# Stepwise changes to a minibinder against a JAB domain protein

The target was a JAB domain-containing protein from Alphaproteobacteria.

Target sequence: MNVEVTSDVIARLREESDKADPQECCGILTGREDRIEGAIPAANVAADPARHFEIDPATLLAAHRAARRGGPEVLGYYHSHPVGHPVPSATDCEHSTGDLRVWAIIATGQVAFWRDTGNGFAPVTYHIVGPTASLGQNPNA

Starting minibinder sequence: SAAERAEERRRRVVDAGVDAVARRLVDEGNARRYRRYVEEFPELPHFLARVARMIDDGRLPASAFLLLEEYLPPEIFARLRERFERRR

All structures and effects reported here were computational predictions rather than measurements.

## Round 1: P61G

Modeling suggested that the binder change P61G, relative to the starting design, loosened binding. Replacing proline with glycine generally makes a loop more flexible, but neither design could be placed reliably on the target, so no contacts explained the result. The starting design remained the reference for comparison.

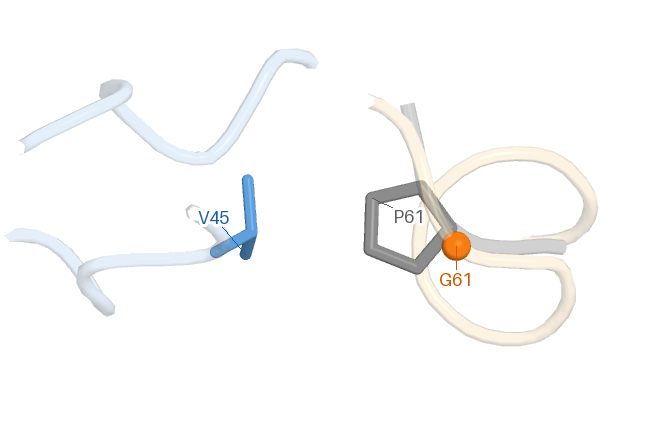
P61G is shown with target V45, with the old side chain in gray, the new one in orange and the target residue in blue. Each close-up shows one of several predicted models, with close polar atoms joined by dashes; the text follows the consensus of the predictions, so the two can differ.

## Round 2: R23E and E40D

The pair R23E and E40D was notable for a predicted impairment of binding. The first reversed a charge in helix 2, and the second shortened an acidic side chain in helix 3. The binding mode remained undefined, leaving the cause unknown, and the pair was discarded.

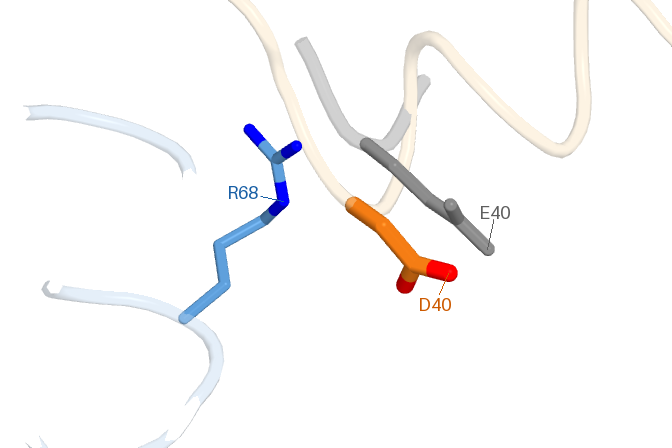
E40D is shown with target R68, with the old binder superimposed on the new pose.

## Round 3: A16G, F47I and Y71H

Following A16G, F47I and Y71H, the complex was predicted to be more stable, and a defined binding mode emerged. In helix 4, I47 lay against target L61 and H64, while H71 in helix 5 met target A58, L61 and A62. G16 in helix 1 made no consistent contact.

Smaller side chains at binder positions 47 and 71 may have fitted better around this largely nonpolar target helix, although no single change could be credited. The variant became the reference.

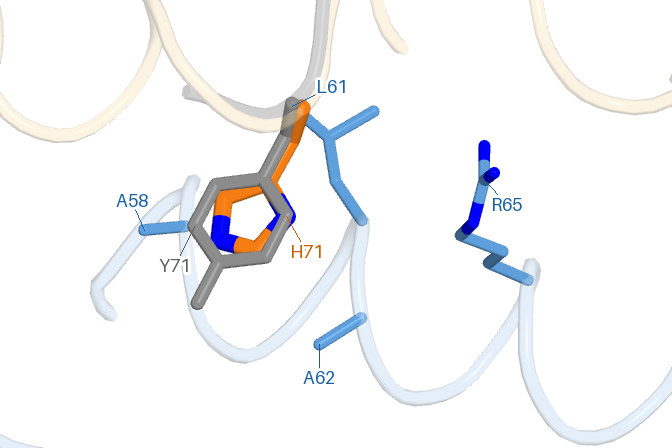
Y71H is shown with target A58, L61, A62 and R65.

## Round 4: F41L and L67D

With F41L and L67D, predicted engagement of the target waned sharply, and the reference was kept. The binder's loop residue F41 had rested against target L61, H64 and R68, while L67 in helix 5 had grazed target D56 and A58. The variant had no reliable placement. Loss of the aromatic ring, repulsion between the new aspartate and target D56, or both could have been responsible.

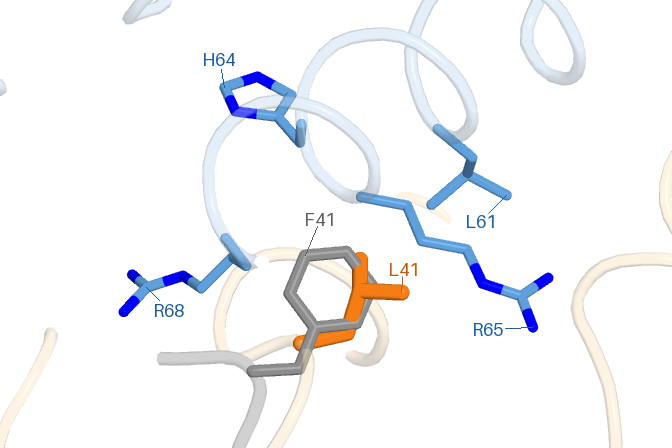
F41L is shown with target L61, H64, R65 and R68.

## Round 5: F41D, R50M and R59Q

The modeled complex indicated that F41D, R50M and R59Q together weakened binding, and they were not retained. Binder D41 formed a salt bridge with target R68 but gave up the ring's packing against target L61 and H64. M50 in helix 4 kept contact with target L60 and added target P57. Loop residue Q59 lost the arginine's salt bridge with target E54 and only brushed target V45 and A47.

Elsewhere, binder R9 gained a hydrogen bond to the backbone of target D99, while binder I47 and M54 parted from target H64 and P57, respectively. The lost packing and charge pairing probably outweighed the gains.

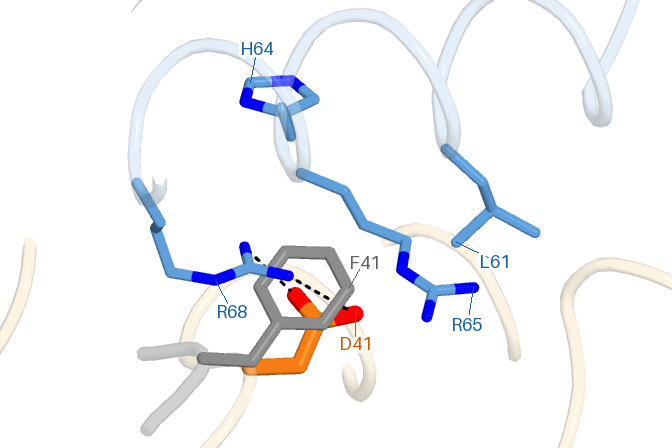
F41D is shown with target L61, H64, R65 and R68.

## Round 6: H46Y

H46Y was notable for a predicted improvement in binding, and it entered the reference. The histidine in helix 4 had contacted target T97, whereas tyrosine reached both T97 and D99 in that target loop. Binder R9 also gained a hydrogen bond to the backbone of target D99, and binder P61 met target V45. This isolated change suggested that the larger ring seated the binder better against the loop.

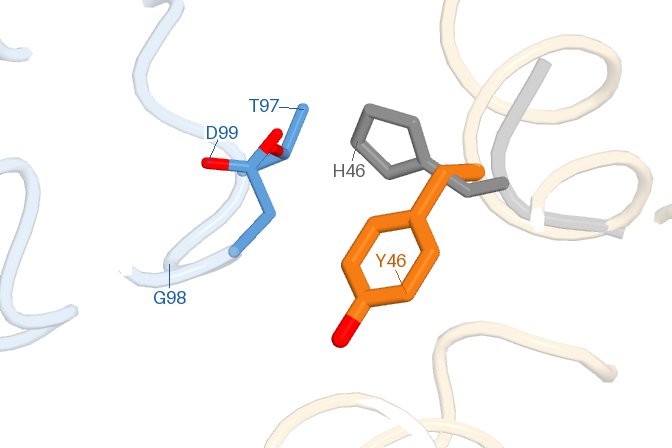
H46Y is shown with target T97, G98 and D99.

## Round 7: V13L, Y37E and E40D

After V13L, Y37E and E40D, the computed complex was more stable, and all three were carried forward. In helix 1, L13 reached target D99, where the shorter valine had made no lasting contact. In helix 3, position 37 had no consistent partner before or after, and D40 kept only a glancing contact with target R68 in place of a backbone hydrogen bond.

Binder R5 moved from target L100 to M1, while binder Y46 and I47 lost contact with target D99 and H64, respectively. Leucine's longer reach may have helped, but these mixed shifts did not establish a cause.

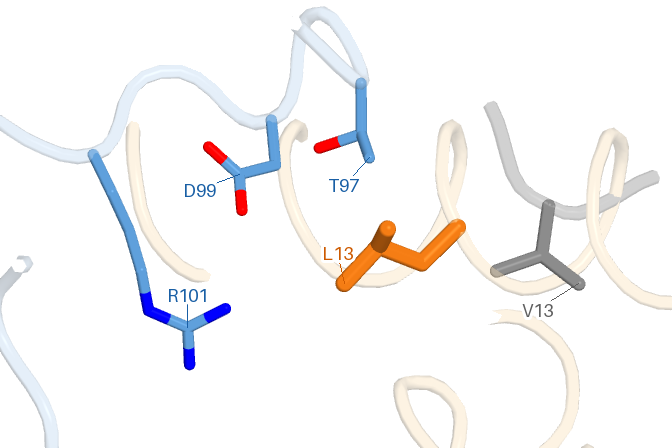
V13L is shown with target T97, D99 and R101.

## Round 8: A20E and R23E

Predicted engagement by the variant carrying A20E and R23E intensified, making it the reference. Neither helix 2 position contacted the target consistently before or after, so direct contacts did not explain the gain. The more negative surface might have altered long-range electrostatics or the binder's own helix.

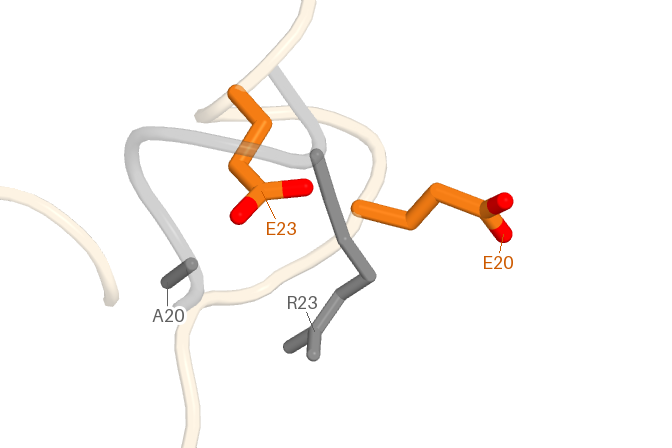
A20E and R23E are shown with the old binder superimposed on the new pose and no target residue near enough to draw.

## Round 9: F41L, I47F and H71Y

Modeling suggested that F41L, I47F and H71Y loosened binding greatly, and the reference stood. Binder F41, I47 and H71 had all converged on target L61, with F41 also covering target H64 and R68, I47 target L60, and H71 target A62. The variant lacked a defined binding mode.

Two changes restored the bulkier starting residues, consistent with crowding around the target helix. However, F41L had also featured in the large decline of round 4 and could have contributed.

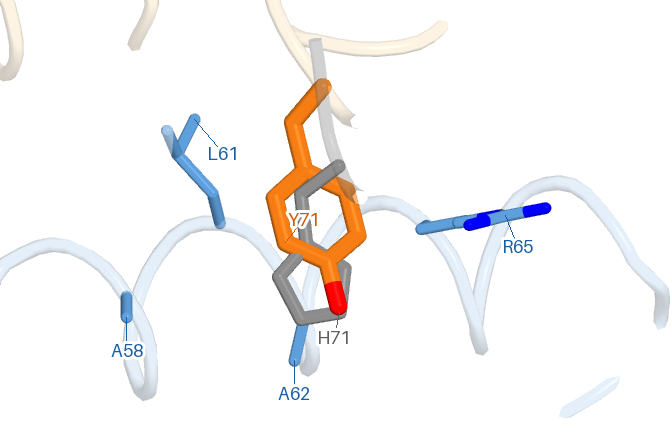
H71Y is shown with target A58, L61, A62 and R65.

## Round 10: L44I, L68E and L72K

The combination of L44I, L68E and L72K merited attention because it severely impaired predicted binding; it was not kept. L44 in helix 4 had only grazed target L61, but L68 in helix 5 had covered target P57 and A58, and the binder's loop residue L72 had leaned on target L61. The variant could not be positioned with confidence. Placing charges against this nonpolar patch was a plausible cause, since burying them sacrifices favorable interactions with water.

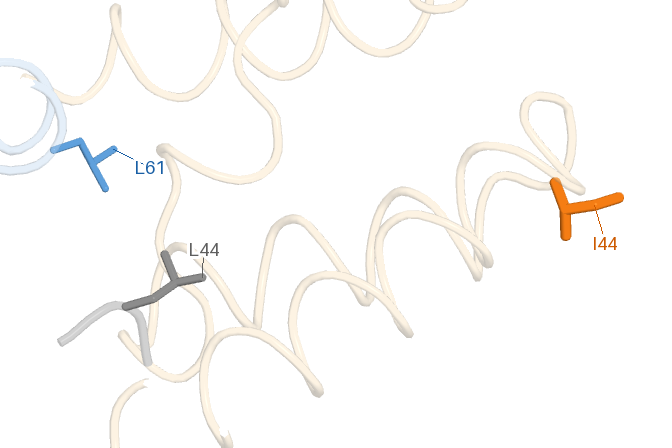
L44I is shown with target L61, with the variant superimposed on the earlier design's pose.

## Round 11: R50Q and P61G

Following R50Q and P61G, the modeled complex gained stability, and both joined the reference. Binder R50 had only skimmed target E54, I55 and L60. Q50 hydrogen-bonded to target E54 and the backbone of target I55, and lay against target E54 and P57. Binder I47 also gained contact with target P57.

The shorter, neutral amide appeared to suit this site better than arginine. Binder position 61 had no persistent contact as either residue, although an indirect contribution from glycine could not be excluded.

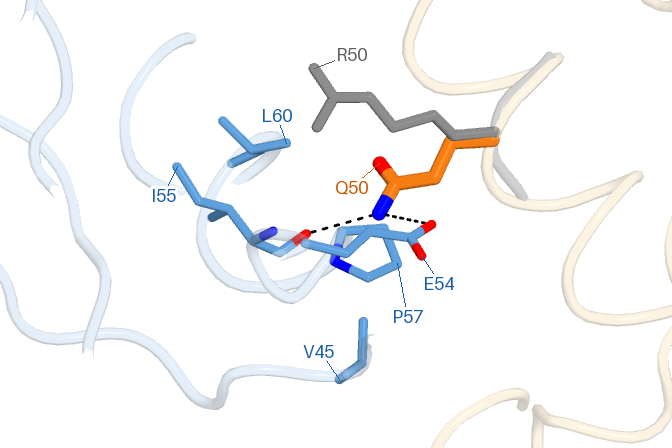
R50Q is shown with target V45, E54, I55, P57 and L60.

## Round 12: R9H, R12H and D40S

With R9H, R12H and D40S, computed engagement waned, and the reference was retained. In helix 1, R9 had hydrogen-bonded to the backbone of target D99 and lain against target D99 and R101, despite the latter's like charge. H9 merely brushed target T97. Binder R12 had hydrogen-bonded to the backbones of target G98 and T117 and contacted target L100, whereas H12 had no regular partner. Binder S40, like D40, grazed target R68.

Binder A2 and E8 also lost their packing against target E33 and L100, respectively, and binder R5 lost its salt bridge with target D34. Histidine probably lacked the reach to hold helix 1 against these loops.

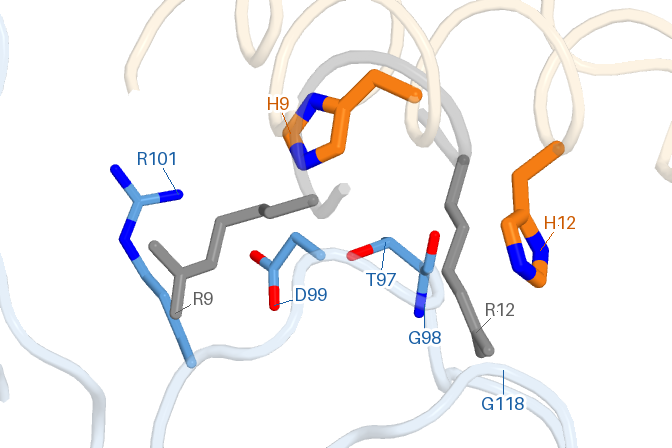
R9H and R12H are shown with target T97, G98, D99, R101 and G118, with the old binder superimposed on the new pose.

## Round 13: Y46N, I47Y and L68W

The model indicated that Y46N, I47Y and L68W weakened binding substantially, and they were discarded. Binder Y46 had met target T97, I47 had nestled against target P57, L60 and L61, and binder L68 had covered target P57 and A58. No dependable binding mode remained. Two large aromatic residues may have overfilled the nonpolar interface, while asparagine offered less packing surface at binder position 46.

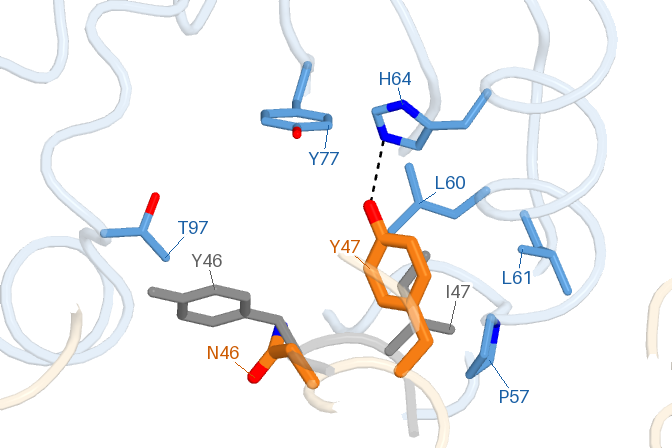
I47Y and Y46N are shown with target P57, L60, L61, H64, Y77 and T97.

## Round 14: I47Y and E70D

I47Y with E70D was of interest because it greatly impaired predicted binding, leaving the reference unchanged. Binder I47 had occupied the patch formed by target P57, L60 and L61, whereas E70 in helix 5 had only marginal contact with target R65. The variant's placement was uncertain. Although not isolated, tyrosine was the likelier cause, as every design with an aromatic residue at binder position 47 had lacked a defined binding mode.

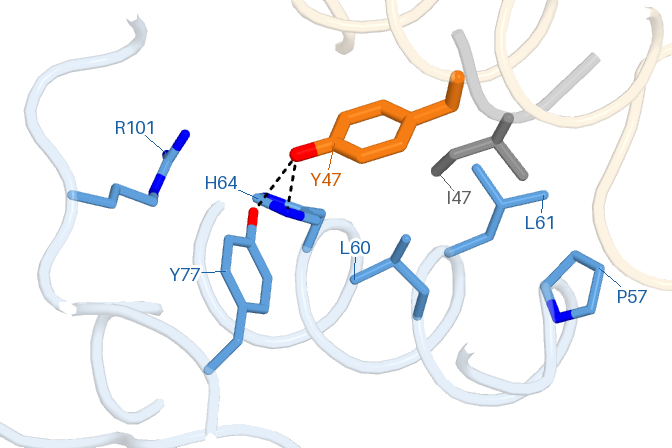
I47Y is shown with target P57, L60, L61, H64, Y77 and R101.

## Round 15: I47V and L67I

After I47V and L67I, the complex was predicted to be much less stable, and neither was adopted. Binder V47 still met target L60 and L61 but no longer reached target P57. Binder position 67 grazed target A58 as either residue. Losing a single methylene group at binder position 47 may have left the interface underfilled, though the β-branched I67 could also have disturbed helix 5.

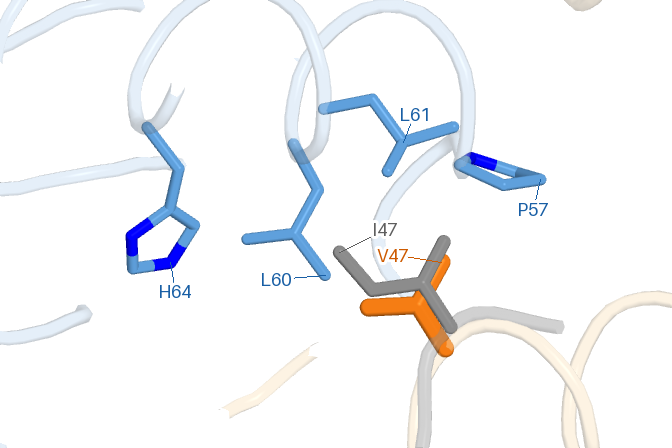
I47V is shown with target P57, L60, L61 and H64.

## Round 16: R12L, V51W and L72D

Predicted engagement by the variant carrying R12L, V51W and L72D fell steeply, and it was set aside. Binder R12 had hydrogen-bonded to the backbones of target G98 and T117 and rested on target L100. V51 in helix 4 had contacted target P57, and binder L72 target L61.

The variant had no reliable placement, and each change offered a possible reason. Leucine's side chain cannot form hydrogen bonds, tryptophan may have crowded target P57, and aspartate put a charge at a nonpolar contact.

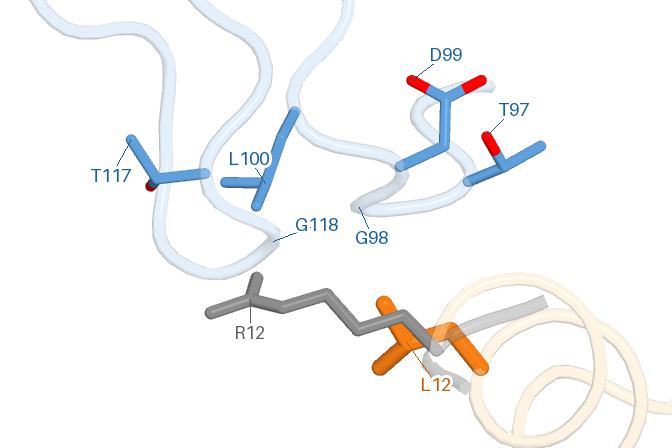
R12L is shown with target T97, G98, D99, L100, T117 and G118, with the variant superimposed on the earlier design's pose.

## Final design and target preferences

The best design was that of round 11, which had a confidently modeled interface and was predicted to bind far better than the start. It carried V13L, A16G, A20E, R23E, Y37E, E40D, H46Y, F47I, R50Q, P61G and Y71H.

Final sequence: SAAERAEERRRRLVDGGVDEVAERLVDEGNARRYRREVEDFPELPYILAQVARMIDDGRLGASAFLLLEEHLPPEIFARLRERFERRR

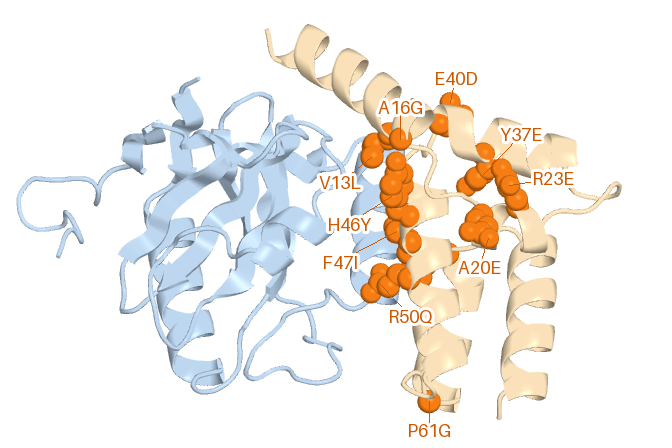
The final complex is shown with the target in pale blue, the binder in pale orange and side chains that differ from the start as orange spheres.

The predictions favored closely fitted, mostly nonpolar packing on the target helix bearing P57, A58, L60 and L61. Binder I47 was central, flanked by aliphatic V51, M54, L68 and L72 and the rings of F41 and H71.

Around this core, they favored glutamine at binder position 50 for hydrogen bonding, tyrosine at 46 and leucine at 13 against the target T97–D99 loop, and long arginines at 9 and 12 to reach the target backbone. In the final model, binder R5, E37, E43 and R59 formed salt bridges with target D34, R68, R101 and E54, respectively.

The predictions disfavored variants with an aromatic residue or valine at binder position 47, tryptophan at 51 or 68, a charge at 67, 68 or 72, no ring at 41, or replacements for the arginines at 9, 12 and 59. Apart from H46Y, these preferences were inferred from combined changes and modeled contacts.